# A nanobody against an acyl-CoA thioesterase

The target was an acyl-CoA thioesterase from a Marinimicrobia bacterium: MISIDHSVRVIYGHTDMMGRVYYGRYFEYFESARAQFLRELGLPYGEIEESGVYIPVIESHCEYRQGATYDDLLTIRTMIRHVPKSRMKIEYDVLLRGDDTLVATGHTVHTFMNRQGSAVRPPKVLLSLLNSQLNSCE

The starting binder was a 117-residue nanobody: QLQLVESGGGLVQAGGSLRLSCTASGSTENMGWFRQGPGKEREFVAVIHPDGTFTYYVDSVKGRFTISRDNAKNTLYLQMNSLKSEDTAVYYCAAASSEGNNLWAYWGKGTRVTVSS

Predicted structure:
Amino acid sequence: MISIDHSVRVIYGHTDMMGRVYYGRYFEYFESARAQFLRELGLPYGEIEESGVYIPVIESHCEYRQGATYDDLLTIRTMIRHVPKSRMKIEYDVLLRGDDTLVATGHTVHTFMNRQGSAVRPPKVLLSLLNSQLNSCE
Amino acid sequence: QLQLVESGGGLVQAGGSLRLSCTASGSTENMGWFRQGPGKEREFVAVIHPDGTFTYYVDSVKGRFTISRDNAKNTLYLQMNSLKSEDTAVYYCAAASSEGNNLWAYWGKGTRVTVSS
């Protein structure tokens, strides 16, 4: 398993009438953390897309365990457990910074496609970077 | 236990240059630089792959900073040119491990860079 932690501070505009983070905002937190994961892996979205490969989300899921409120500092733990073949599954834990209380869990599933919208294999450089991190201790 | 030791920090005038070094006590996978400015969260700066063929930089340093490594010496470098006051931070060396939960398993203690205007 490879993981990174990414911090997100809850702003007032993310909250609903009850003062808790609106449930749909968690997918935006997942996207922010996923983008940072790719940056720290050394292969940001922009470089993948310049090579002609897109990674659209085809499934997203979130389970809500506890509400977060304005000015909470959240840790979004992004995890990849397996080197992708035709699809990439990414998992997320949302934690309150400080005591690591679990706020939410979720995942996204991605496909790989070219500019014409046809399915393609994952980029070789992505597979190489993930293999070097995942397969050294299997 | 892999150890990472940074050096090369110091005081420099805006527009100047510094070269940071990080010596690892053994071989490493991906290596990177992070920094933490006064009152800020630690932030990613740059990463380099073990064979040196792939690098990535945060936008704020692109074209000014160059990451490199010398695997024979187990040493990571950051050449910092055209320094700005906003580059003032403690700079941390980090190394990836296949055995940890986190992508960045090992960290140095940091080297301080101060850019005066």

The site brought together three parts of the target: the N-terminal segment from Met1 to Asp5, the helix and loop region from Arg39 to Glu47, and the C-terminal helix and tail from Val125 to Glu138. Numbering is sequential along each chain and follows no antibody scheme.

All structures and outcomes were computed, and none was confirmed by experiment. Each step mutated the best binder so far, called the baseline, and was judged against it.

## 1. Y56E and G100M

Binder Tyr56 rested on target Arg39, Gly42 and Pro44, while Gly100 grazed Met1. The predicted effect of the pair was strongly unfavorable for binding. No reliable pose emerged. Losing the aromatic ring may have cost packing, but the two mutations were not tested separately.

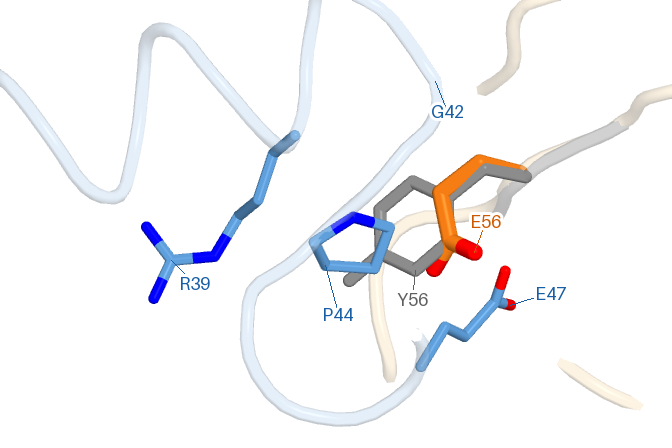
Y56E overlaid on the baseline pose near Arg39, Gly42, Pro44 and Glu47, with the old side chain gray, the new one orange and target residues blue. In every panel, a dashed line is a polar contact in that particular model; the text counts only contacts that most of the models share.

## 2. E29G

Binder Glu29 brushed target Ser132 and Gln133. With E29G, the nanobody was expected to bind less avidly. Its placement was uncertain, and such faint contacts did not explain the loss.

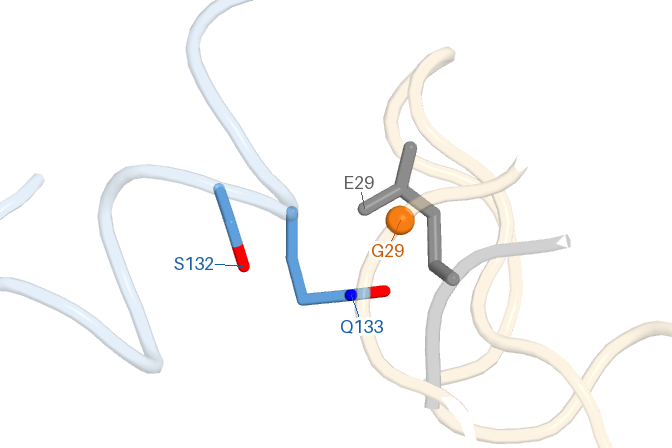
E29G beside target Ser132 and Gln133.

## 3. N30Y

Binder Asn30 lightly touched target Leu41 and Leu129. N30Y was predicted to render the nanobody far less potent at binding. No dependable pose was found; perhaps the ring needed more room than the site allowed.

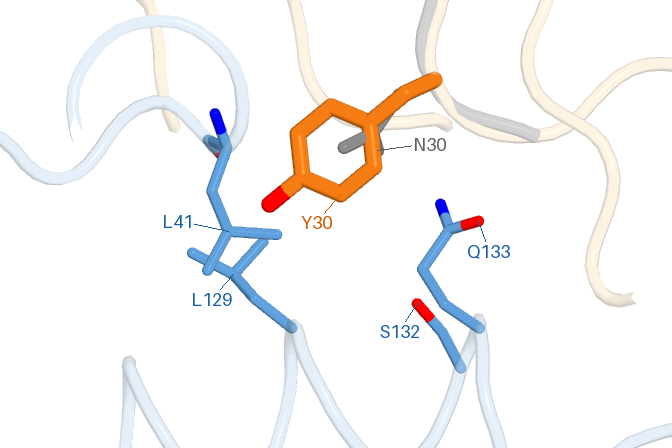
N30Y overlaid on the baseline pose near target Leu41, Leu129, Ser132 and Gln133.

## 4. W104N

Binder Trp104 lay against target Glu40 and hydrogen-bonded to it. As a result of W104N, computed affinity fell sharply. The complex could not be modelled with confidence. Asparagine can also donate a hydrogen bond, but probably lacked the indole's reach and surface.

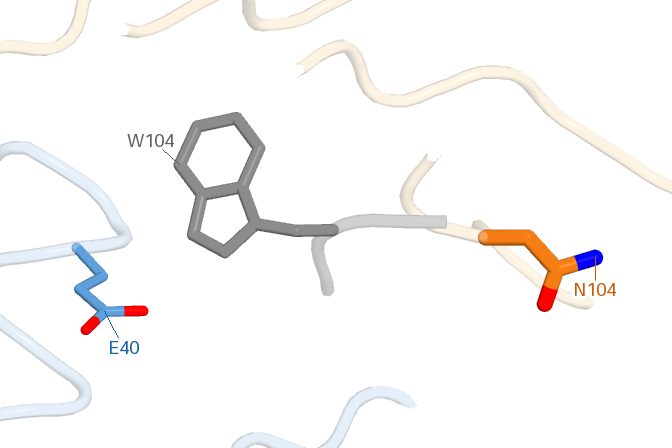
W104N overlaid on the baseline pose at target Glu40.

## 5. Y56D and G100F

Binder Tyr56 covered target Arg39, Gly42 and Pro44, and Gly100 just reached Met1. There was reason to expect much weaker binding from this pair. The pose was again unresolved. As in step 1, either an acid replacing the ring or bulk replacing glycine could have been responsible.

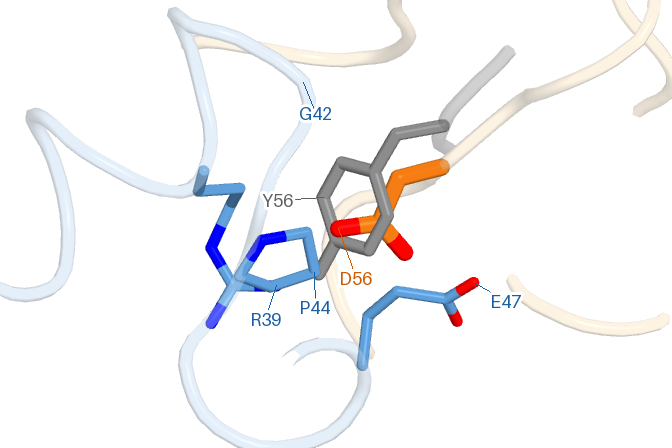
Y56D near target Arg39, Gly42, Pro44 and Glu47.

## 6. A96W and E99S

Binder Ala96 grazed target Gln133, and Glu99 had no consistent partner. The modelled effect was roughly neutral for binding, so the starting design remained the baseline. Trp96 packed against target Leu41 and Gln133, Ser99 brushed Ser136, and the backbone of binder Ser97 bonded to Gln133. Binder Phe44 left Arg39, possibly offsetting these gains.

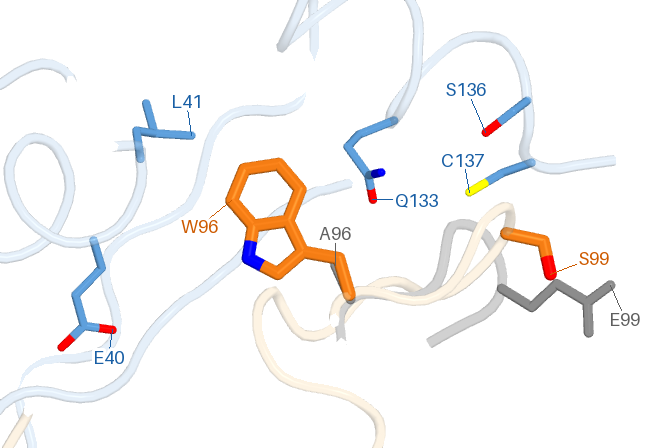
A96W and E99S among target Glu40, Leu41, Gln133, Ser136 and Cys137.

## 7. A96R and S98L

Binder Ala96 and Ser98 both skimmed target Gln133, with Ser98 also near Ser136 and Cys137. With these mutations, the nanobody was predicted to bind far more avidly, and it became the baseline.

Arg96 lay against target Ile2 and hydrogen-bonded to both the side chain and backbone of Gln133, whereas Leu98 found no steady contact. The pose shifted: binder Asn30 gained a bond to Gln133, and binder Glu41 lost a salt bridge to target Arg97. Arginine's long reach and multiple donors offered a plausible explanation, although neither mutation was made alone.

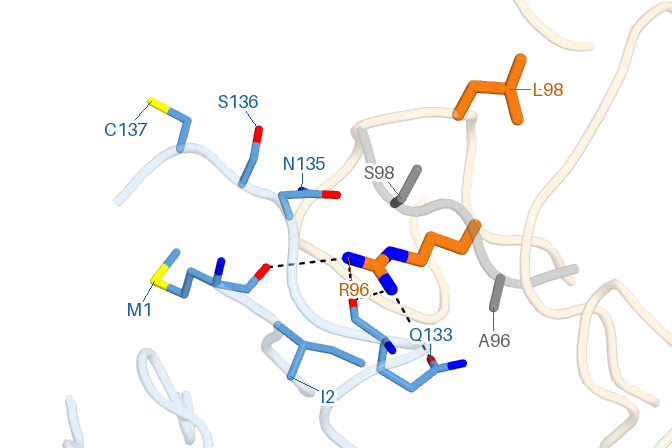
A96R and S98L with target Met1, Ile2, Gln133, Asn135, Ser136 and Cys137.

## 8. H49L and N101S

Binder His49 bonded to the backbone of target Leu41 and touched Leu129. Binder Asn101 rested on Met1 and paired backbones with Ser3. The mutations left predicted potency about equal and were not kept. In a shifted pose, Leu49 met target Ser132, while Ser101 retained the backbone pairing and added a bond to Ser3. Contacts appeared to have been traded without net benefit.

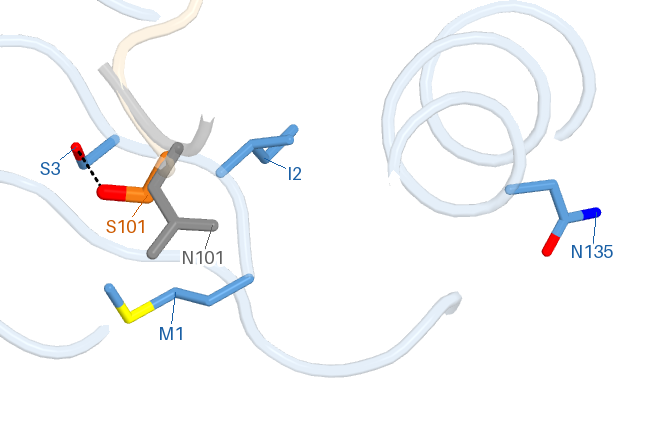
N101S near target Met1, Ile2, Ser3 and Asn135.

## 9. L103D

Binder Leu103 paired backbones with target Ser3 and leaned on Ile4. As a result of L103D, modelled affinity dropped steeply. No credible pose remained. Burying a carboxylate beside a hydrophobic side chain probably carried a heavy desolvation cost.

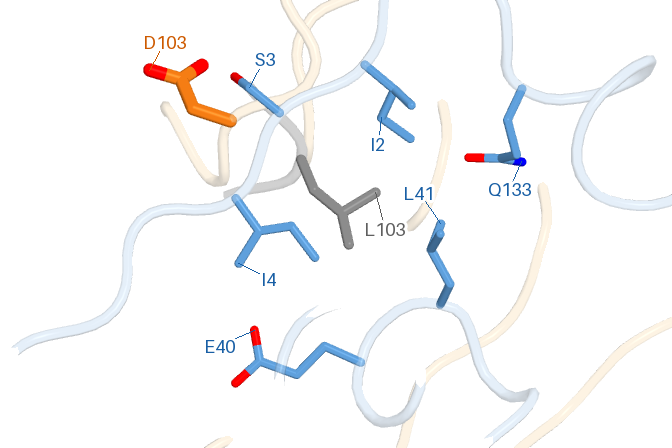
L103D overlaid on the baseline pose among target Ile2, Ser3, Ile4, Glu40, Leu41 and Gln133.

## 10. E29G

In this baseline, binder Glu29 had no stable contact with the target. There was reason to expect that E29G made binding much stronger, and it was carried forward.

Gly29 only grazed target Ser136, but the pose moved, and neighboring Asn30 gained a bond to Ser132 and packing against Gln133 and Ser136. Glycine's flexibility may have let the loop settle onto the target's C-terminal end. The same mutation had been unfavorable in step 2, so its benefit apparently depended on the changes at positions 96 and 98.

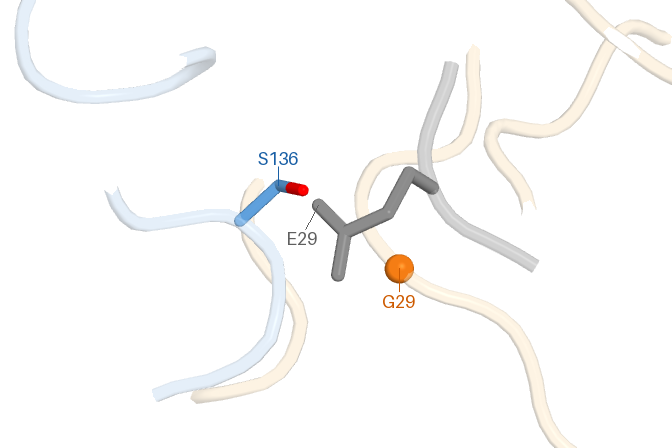
E29G beside target Ser136.

## 11. R96E

Binder Arg96 bonded to the backbones of target Met1 and Gln133 and contacted Ile2. The computed effect of R96E was highly unfavorable for binding. No trustworthy pose resulted. Glutamate cannot donate hydrogen bonds to backbone carbonyls, which likely accounted for the loss.

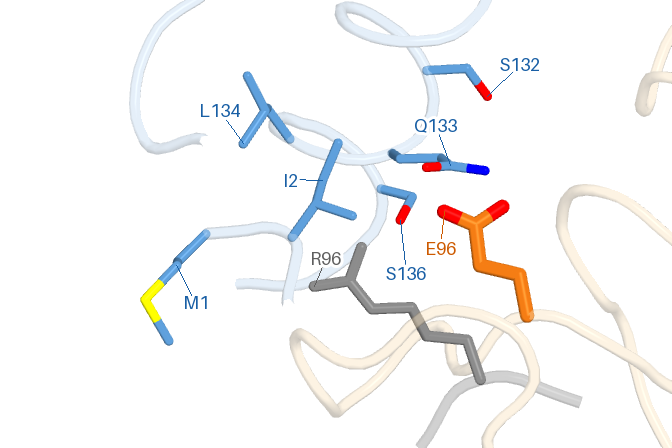
R96E near target Met1, Ile2, Gln133 and Ser136.

## 12. N30Q

Binder Asn30 bonded to target Ser132 and Gln133 and nestled against Gln133 and Ser136. With N30Q, the nanobody was expected to bind less avidly. Gln30 kept only the bond to Gln133, and binder His49 and Pro50 lost contacts with Asn135 and Ser136. One extra methylene seemed enough to disturb a close fit.

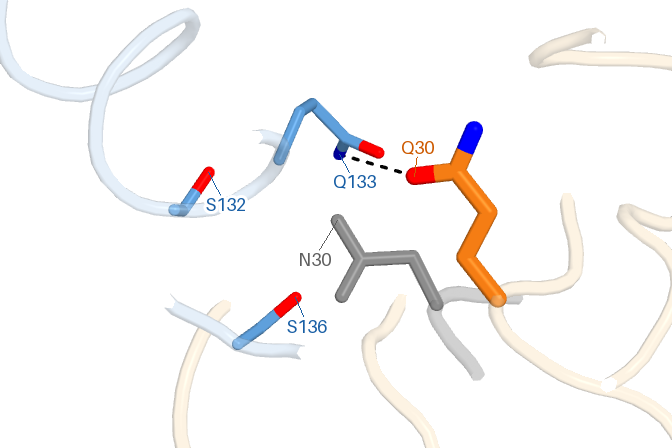
N30Q with target Ser132, Gln133 and Ser136.

## 13. N101L

Binder Asn101 sat on target Met1 and shared a backbone hydrogen bond with Ser3. N101L was predicted to leave the nanobody much less potent than the baseline. Leu101 preserved both contacts, so local interactions did not explain the result. The cost may have come from an accompanying shift in pose, in which binder Asn30 lost its hold on Ser132 and Ser136.

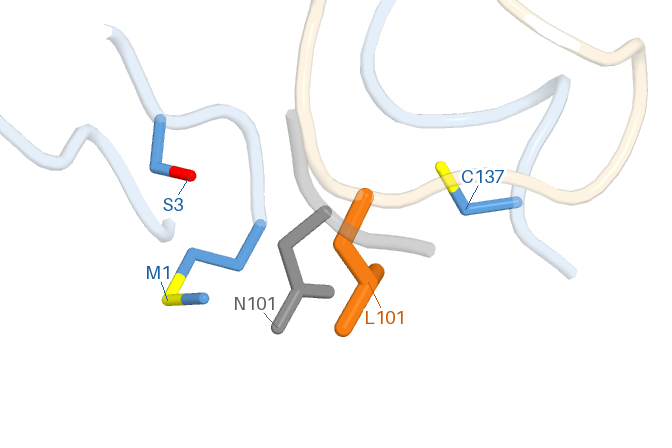
N101L near target Met1, Ser3 and Cys137.

## 14. N102L

Binder Asn102 made only glancing contact with target Ser3. As a result of N102L, predicted affinity increased, giving a new baseline. Leu102 packed against target Ile4. Binder Asn30 gained bonds to Ser136, and Arg96 exchanged its contacts with Met1 and Ile2 for one with Ser136. Leucine probably suited the nonpolar Ile4 better than an amide did.

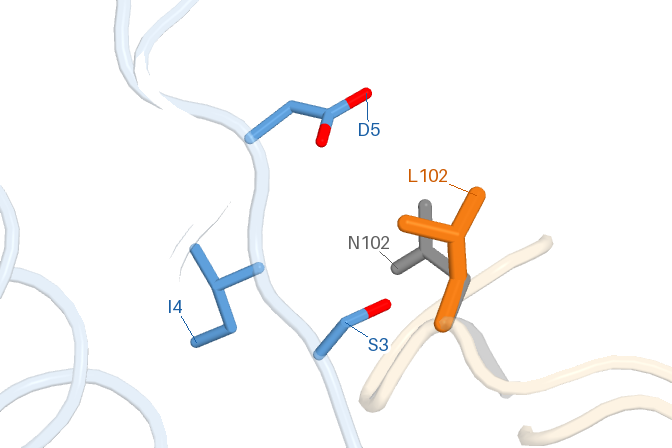
N102L beside target Ser3, Ile4 and Asp5.

## 15. G29L and L98Y

Binder Gly29 brushed target Ser136, and Leu98 now rested on Cys137. There was reason to expect far weaker binding from this pair. Leu29 pressed against Ser136, while Tyr98 lost the Cys137 contact. The pose shifted, and binder Asn30 lost bonds to Ser132 and Ser136. Added bulk at either position may have displaced it.

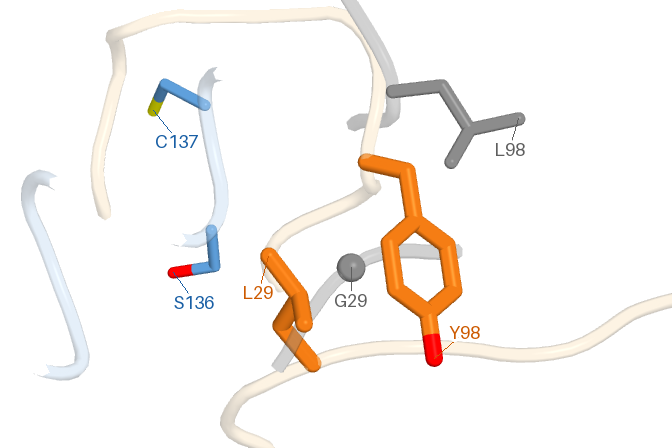
G29L and L98Y with target Ser136 and Cys137.

## What this target wants from a binder

The best design came from step 14. It carried E29G, A96R, S98L and N102L, and was predicted to bind far better than the start: QLQLVESGGGLVQAGGSLRLSCTASGSTGNMGWFRQGPGKEREFVAVIHPDGTFTYYVDSVKGRFTISRDNAKNTLYLQMNSLKSEDTAVYYCAARSLEGNLLWAYWGKGTRVTVSS

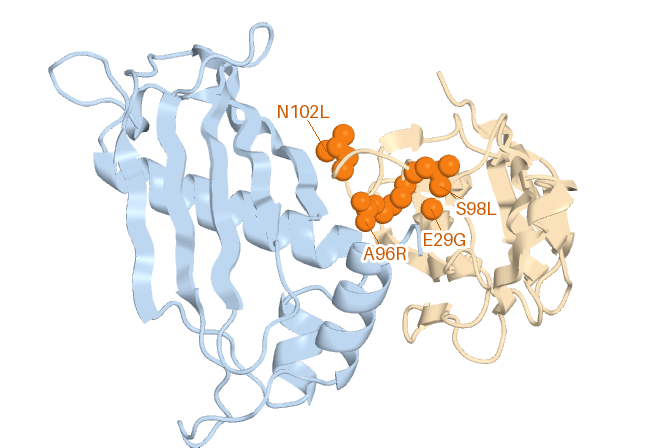
The final complex, with the target pale blue, the binder pale orange and the mutated side chains as orange spheres.

At the target's C-terminal end, the predictions favored precisely placed hydrogen bonds: a compact asparagine at binder position 30 for Ser132, Gln133 and Ser136, and arginine at 96 for the Gln133 backbone. Glycine at 29 helped only once Arg96 and Leu98 were present.

At the N-terminal strand, they favored backbone pairing of binder positions 101 and 103 with Ser3, a small polar side chain at 101, and leucines at 102 and 103 against Ile4. Binder aromatics completed the interface, with Phe34, Phe44 and Trp104 around target Glu40 to Gly42, and Phe54 and Tyr56 on the C-terminal helix.

The predictions disfavored acids at binder positions 96 and 103, larger residues at 30, leucine at 101 and asparagine at 104. Acids at 56 with bulk at 100, and enlargement of both 29 and 98, also fared badly, though these were tested only as pairs.